Engineer: What surface of the target does the binder cover?

Analyst: A largely hydrophobic patch on the triacylglycerol lipase of Anisakis simplex, made of helical stretches and loops, with an acidic loop alongside. The structures and binding changes here are computed predictions, not observations.

Engineer: The target sequence is: MLITDLLPALRRRPVILVNGMTSRVDHYADIRDYLKQRGYRDEELYGTTFGSAGNVSMFSVTMECDFSRRIRELIVAVNSFTNSKVDILAFSMGSPVARKAILGGICVDTGEELGAPLTSHVDTFVSVAGPNHGSFLCVFSFIRSCNALNGLICSSTYLADINSVKRYEGSRIFTIYSKDDEFAGYEVCGRLTTPIDGQDQGYEVGEILVQVEKYWAQR

The starting binder, with 64 residues and four helices, is: MKKSLKFLSMKYIRDGKLSKDEFREFRNLVFGTADEEEFEELYEKLNTSEEFQENARAYREAMR

Folding the sequences together gives this model.
């Protein structure tokens, strides 16, 4: 029996999975199963989903303060429980929401104060197909997730807020994106939408799950 | 051939319009079911509203 078998919760940094807002969670389930096949245990994987209830479209919700507050609470709780920095793997709209959770400060929609940045609680932040600079779907500004206050139209107050500070998302910052992403898109409002200003590296890939595997294998 | 959400969005950005059938397909992909009266009102705004037309132009210029 190895000592690492007695301390399994501390073999790797805990991973918080921040899924996108969708009526389907197949991508999240696939990523969780993938990590478990690679030796991650349930006590090392923490997830949250900002869910559609039943048949509600992901376009009928938007980036509300409460979602970022819950992610903040999860980061603090996992940090306290594991006595470790966390890694964050954020998908689609979960990416800007997780970024706001780490940034803290005032929520643009409610005026609520979230608190100080949680940067020191996060080691590695990975945005997968995140619409960090907007979504091309937001040409249709009538979609609730595209509104100018806390939506993904590229000029929104929310996106301006989370992009007003560089390099706060963790000690290491990575983005993974594809031309084939149907929600965030690729080039939006004159720039690639997923790359984050001040990131360590961005990866353009053909298959998102394969690149996530390669990334975590290097850690 | 069935059109994707990405194709329909990019077409609207490029052309500033969709056919009624194309917009119905887009709406069905985004909202599922919807009130037909709300659909007709929204479709008319898509083609005539200065806000939506300016938005399409801004996106088109930013992507080219």
């Amino acid at each position: 029996m190895l000592i690492t078998d007695l301390l399994p919760a501390l073999r790797r940094r805990p991973v918080i999975l921040v899924n996108g807002m969708t009526s389907r969670v197949d991508h999240y389930a696939d990523i969780r199963d993938y990590l478990k096949q690679r030796g991650y245990r349930d006590e090392e994987l923490y997830g949250t989903t900002f869910g559609s209830a039943g048949n509600v479209s992901m376009f009928s919700v938007t980036m509300e303060c409460d979602f970022s507050r819950r992610i903040r609470e999860l980061i603090v709780a996992v940090n306290s429980f594991t006595n470790s920095k966390v890694d964050i793997l954020a998908f689609s709209m979960g990416s800007p929401v997780a970024r706001k959770a780490i940034l803290g400060g005032i929520c643009v929609d409610t005026g609520e104060e979230l608190g100080a940045p949680l940067t020191s609680h996060v080691d590695t932040f990975v945005s997968v197909a995140g619409p960090n600079h907007g979504s091309f779907l937001c040409v249709f500004s009538f979609i609730r997730s595209c509104n100018a206050l806390n939506g993904l139209i590229c000029s929104s107050t929310y996106l301006a807020d989370i992009n007003s500070v560089k390099r706060y998302e963790g000690s290491r910052i990575f983005t993974i994106y594809s031309k084939d992403d149907e929600f965030a898109g690729y080039e939006v409002c004159g720039r690639l939408t997923t790359p984050i200003d001040g990131q360590d590296q961005g990866y353009e890939v053909g298959e998102i799950l394969v690149q996530v595997e390669k990334y975590w294998a290097q850690r | 051939m069935k059109k994707s959400l990405k194709f329909l969005s990019m077409k609207y950005i490029r052309d500033g319009k969709l056919s009624k059938d194309e917009f119905r397909e887009f709406r069905n992909l985004v909202f599922g079911t919807a009130d037909e009266e709300e659909f007709e009102e929204l479709y008319e705004k898509l083609n005539t509203s200065e806000e939506f037309q300016e938005n399409a132009r801004a996106y088109r210029e930013a992507m080219r």

If the binder acquires Phe52 to Leu, which way would predicted binding move?

Analyst: Upward, so Leu52 is carried forward. In helix 4, Phe52 rests against target Phe142, whereas leucine reaches both Phe140 and Phe142, perhaps fitting better between the rings. Binder Glu51 and Asn55 gain hydrogen bonds to target Ser141, though those to the backbone of target Cys138 and Gly190 disappear.

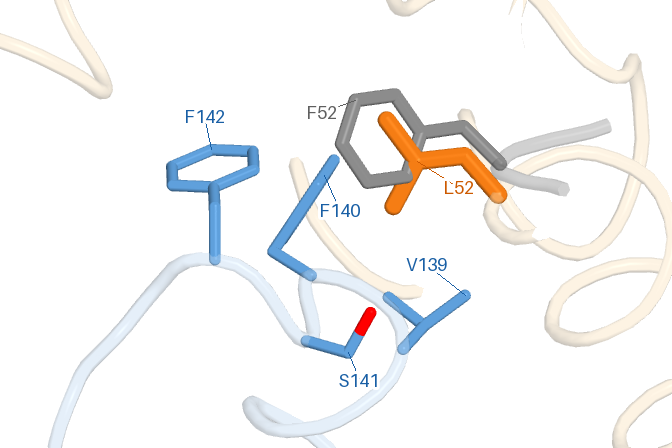
Phe52 to Leu near target Val139, Phe140, Ser141 and Phe142, with the old side chain gray, the new one orange and target residues blue. In every panel, a dashed line is a polar contact in that particular model; the text counts only contacts that most of the models share.

Engineer: Give me a call on Leu29 to Met: keep, cut, or indifferent?

Analyst: Keep; predicted binding improves. Both side chains only graze target Phe59 from helix 2, and binder Leu5 loses contact with target Leu137, so the contacts don't explain the gain.

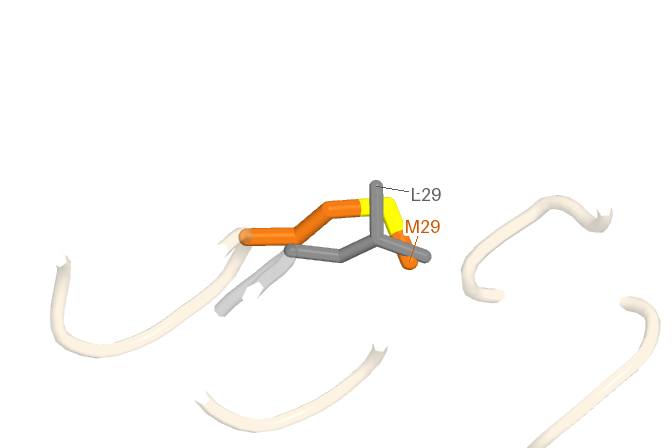
Leu29 to Met, with no target residue near enough to draw.

Engineer: Could Ser19 to Thr, Arg27 to Tyr, Ala34 to Asp and Ala58 to Phe together give a tighter hold?

Analyst: Yes, a tighter hold is predicted, and all four stay. Loop positions 19 and 34 and helix 2 position 27 have no lasting target contact before or after. In helix 4, Phe58 reaches target Cys154, which alanine does not. Binder Lys6 gains target Glu182, while binder Tyr59 loses target Ser135 and Cys189. No single mutation can take the credit.

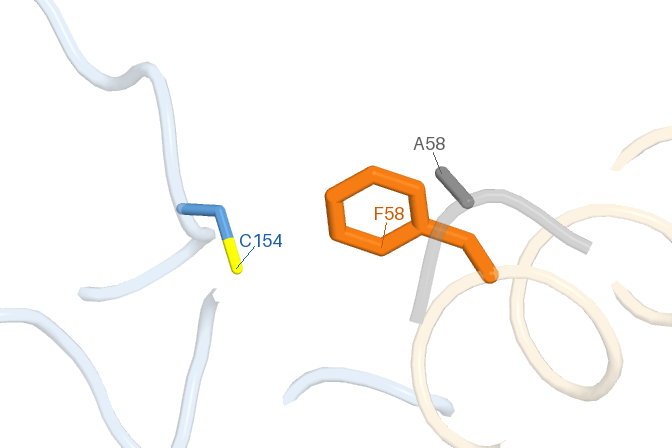
Ala58 to Phe beside target Cys154.

Engineer: Is this a worse binder than the running best after Leu52 to Ser?

Analyst: Yes, it is predicted to bind worse, so leucine stays. Small, polar serine gives up the packing against target Phe142, and the hydrogen bonds to target Ser141 go too. This position seems to need a hydrophobic side chain.

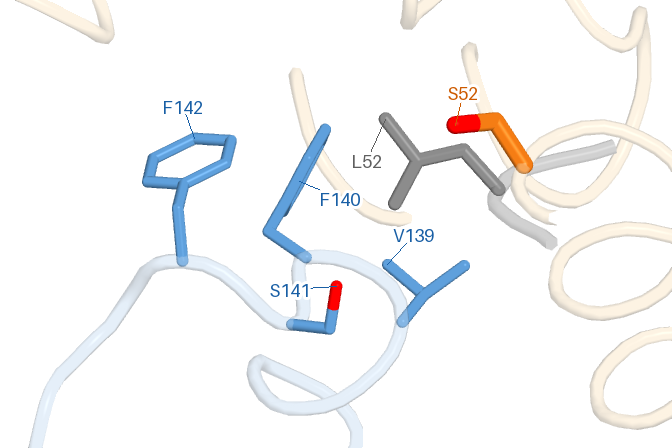
Leu52 to Ser near target Val139, Phe140, Ser141 and Phe142.

Engineer: Does Met10 to Trp make the binder less effective?

Analyst: No, about equally effective in the prediction, and Met10 remains. Either side chain just brushes target Phe136 from helix 1, so the extra bulk apparently finds little to grip.

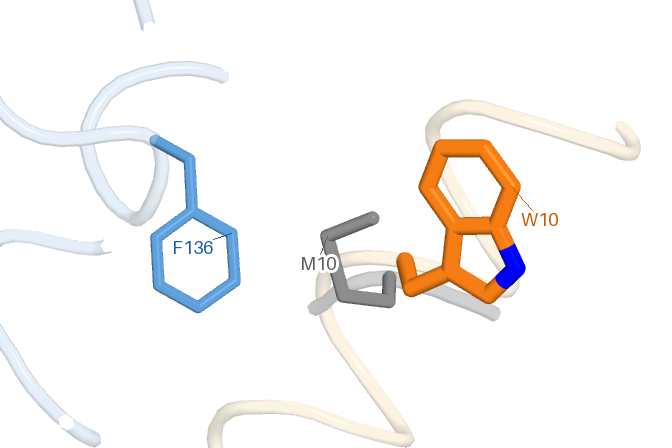
Met10 to Trp beside target Phe136.

Engineer: Suppose the running best acquires Tyr59 to Asp. Where does binding go?

Analyst: Downward, by prediction, so tyrosine is retained. From helix 4 it lies against target Phe136, Cys138, Val139, Cys154 and Val188. Aspartate merely skims Val139 and Cys189, and binder Phe58 loses target Cys154. A short, charged side chain is probably poor cover for this nonpolar surface.

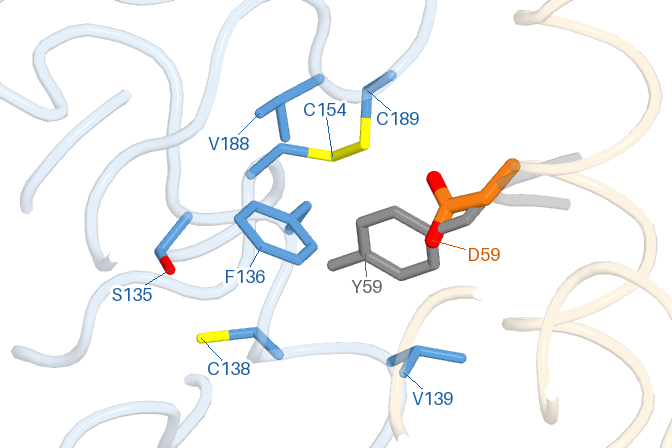
Tyr59 to Asp among target Ser135, Phe136, Cys138, Val139, Cys154, Val188 and Cys189.

Engineer: Keep, cut, or indifferent on Lys6 to Tyr?

Analyst: Indifferent; predicted binding is flat, and Lys6 stays. This helix 1 lysine touches target Phe136 and Glu182 and hydrogen-bonds to the backbone of Lys179. Tyrosine keeps only Phe136. New contacts from binder Phe26 to target Leu137 and binder Val30 to target Ser57 may compensate.

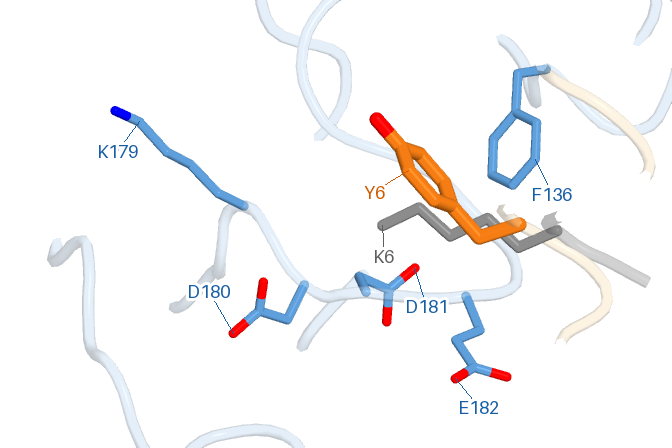
Lys6 to Tyr near target Phe136, Lys179, Asp180, Asp181 and Glu182.

Engineer: Could Phe58 to Ala tighten the hold?

Analyst: No, the modelled hold stays similar, and the running best keeps Phe58. Alanine loses target Cys154, while binder Tyr59 regains a hydrogen bond to the backbone of target Ser135. That suggests Phe58 alone does not account for the earlier four-mutation gain.

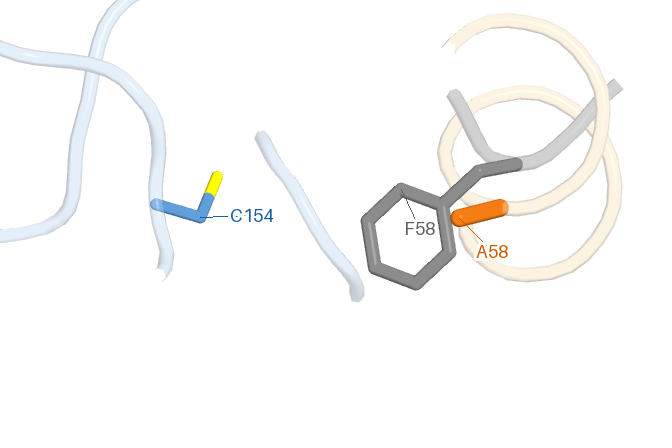
Phe58 to Ala beside target Cys154.

Engineer: Is the binder worse after Leu42 to Trp?

Analyst: No, it is expected to bind about the same, so Leu42 remains. Both residues meet target Phe142 from helix 3. There seems to be room for the larger side chain, but it adds no new partner.

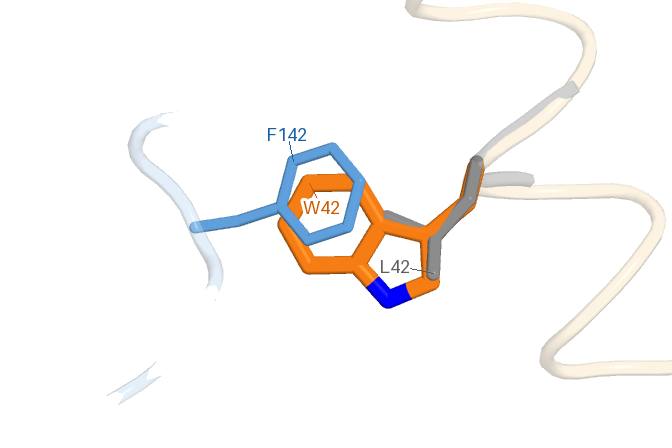
Leu42 to Trp beside target Phe142.

Engineer: Does Leu42 to Ala make it less effective?

Analyst: Yes, less effective in the prediction, and the mutation is dropped. Alanine no longer reaches target Phe142. Taken with tryptophan, this suggests the position needs enough hydrophobic bulk to span the gap.

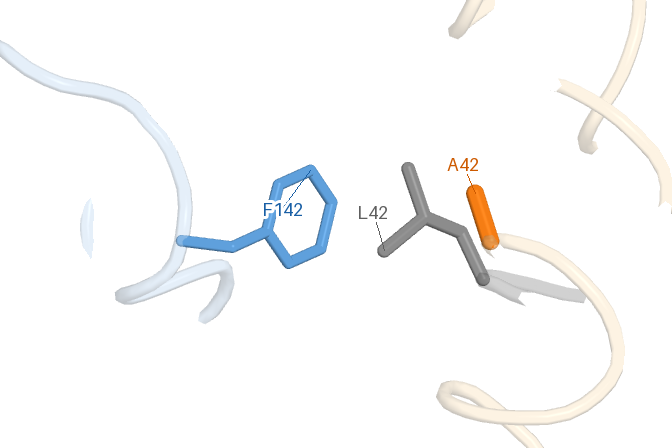
Leu42 to Ala beside target Phe142.

Engineer: With Phe23 to His, which way would binding move?

Analyst: Downward, the prediction says, so Phe23 stays. It sits against target Phe142 from helix 2, while the more polar histidine makes no lasting contact. Binder Leu46 picks up Phe142, apparently without making up the loss.

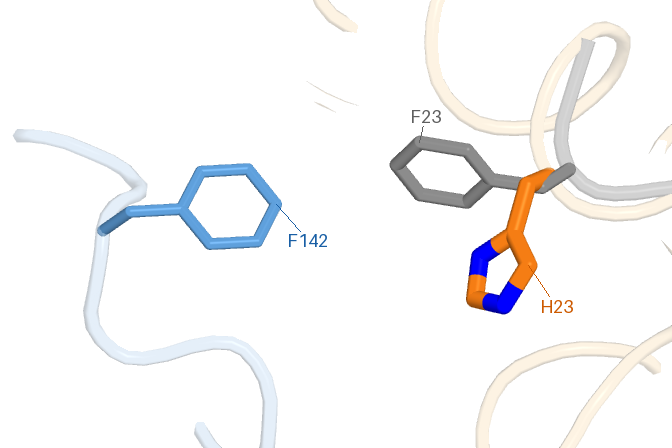
Phe23 to His beside target Phe142.

Engineer: What's your call on Leu5 to Tyr, Lys6 to Asn, Leu18 to Val and Phe23 to Trp together?

Analyst: Cut all four; predicted binding is far worse. In helix 1, Tyr5 keeps target Phe59 and adds Leu137, while Asn6 keeps target Phe136 but loses Lys179 and Glu182. In the loop, Val18 loses leucine's faint touch on target Phe140. Trp23 trades target Phe142 for Phe140. Binder Leu46 shifts the opposite way, binder Leu42 loses Phe142, and binder Tyr12 loses target Val139. Despite some new contacts, disturbed packing around those rings is a plausible cause, but no one mutation can be blamed.

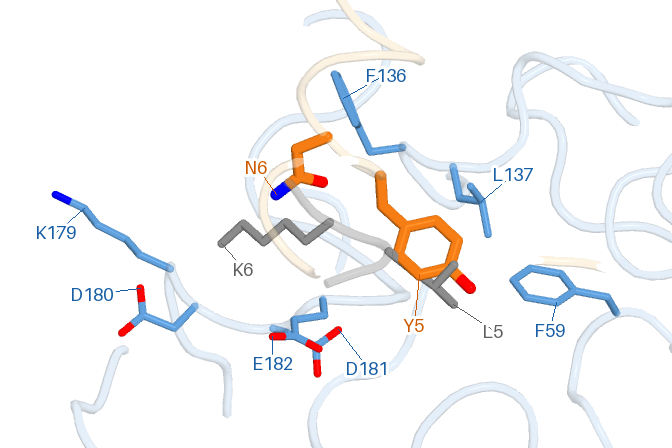
Leu5 to Tyr and Lys6 to Asn near target Phe59, Phe136, Leu137, Lys179, Asp180, Asp181 and Glu182.

Engineer: Could Phe58 to Tyr give a tighter hold?

Analyst: No, the computed hold is similar, so Phe58 remains. Either ring lies against target Cys154. Binder Tyr59 gains target Ile153 and a hydrogen bond to the Cys154 backbone, with no clear benefit. As with alanine, position 58 looks tolerant.

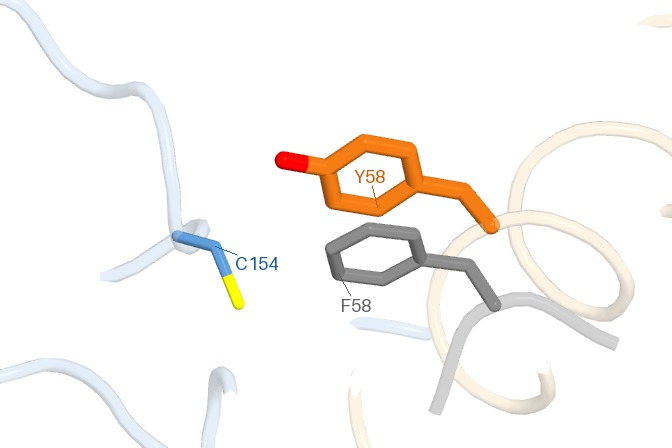
Phe58 to Tyr beside target Cys154.

Engineer: Is the binder worse after Ser9 to Thr?

Analyst: No, it is predicted to bind better, and Thr9 joins the running best. In helix 1, serine touches only target Phe136; threonine also reaches Leu137 and Phe140, its extra methyl group probably filling a small hydrophobic gap. Binder Leu5 gains target Leu137 and Phe183, and binder Lys6 forms a salt bridge with target Asp180.

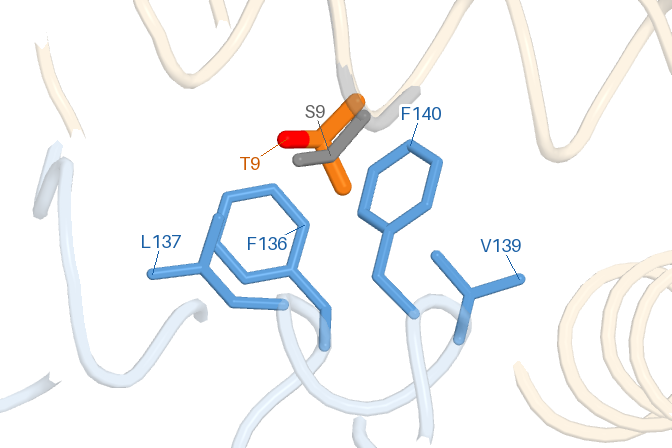
Ser9 to Thr near target Phe136, Leu137, Val139 and Phe140.

Engineer: Does Leu5 to Asp make the binder less effective?

Analyst: Yes, far less effective by prediction, so Leu5 stays. Leucine nestles against target Phe59, Leu137 and Phe183, while aspartate scarcely reaches Phe59 and Leu137. Binder Lys6 also loses its salt bridge with target Asp180 and its backbone hydrogen bond to Glu182. A negative charge likely suits neither the hydrophobic cluster nor the acidic loop nearby.

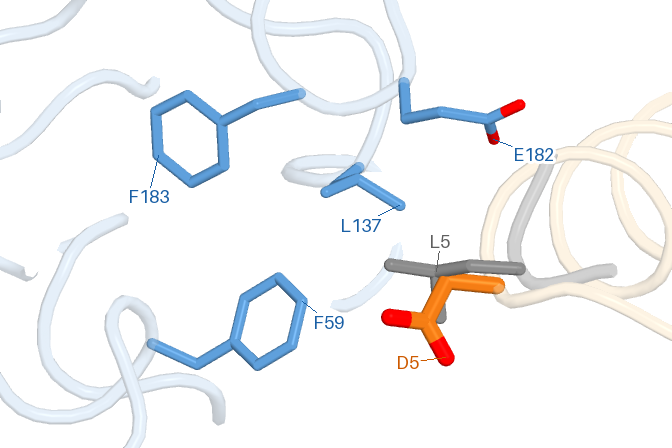
Leu5 to Asp near target Phe59, Leu137, Glu182 and Phe183.

Engineer: Which design is best overall?

Analyst: The one carrying Thr9, Thr19, Tyr27, Met29, Asp34, Leu52 and Phe58. It is predicted to bind far better than the start, with a confidently modelled interface. Its sequence is: MKKSLKFLTMKYIRDGKLTKDEFREFYNMVFGTDDEEEFEELYEKLNTSEELQENARFYREAMR

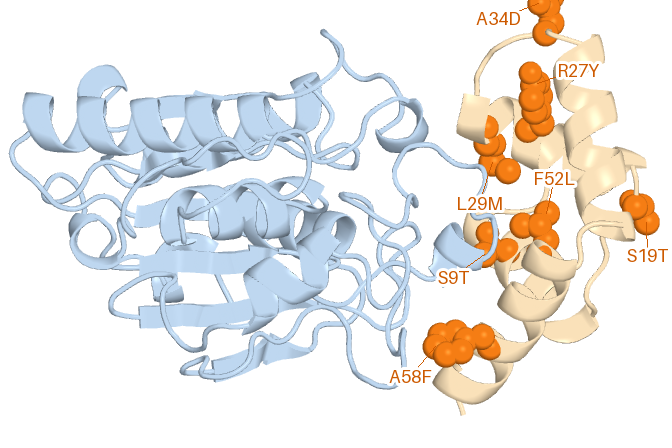
The final complex, with the target pale blue, the binder pale orange and side chains that differ from the start as orange spheres.

Engineer: So what does this target want from a binder?

Analyst: The predictions favor close hydrophobic cover. Binder Leu5 serves target Phe59, Leu137 and Phe183. Binder Phe23, Leu42 and Leu52 gather around target Phe142, with leucine preferred to phenylalanine at 52 and tryptophan tolerated at 42. Binder Tyr59 spreads its ring over target Phe136, Cys138, Val139 and Cys154, and threonine suits binder position 9 better than serine. Hydrogen bonds to target Ser141 and the salt bridge to Asp180 accompany this packing, though binder positions 6, 10 and 58 tolerate the single substitutions tried. The predictions argue against aspartate at binder positions 5 and 59, and against smaller or more polar side chains that lose touch with target Phe142.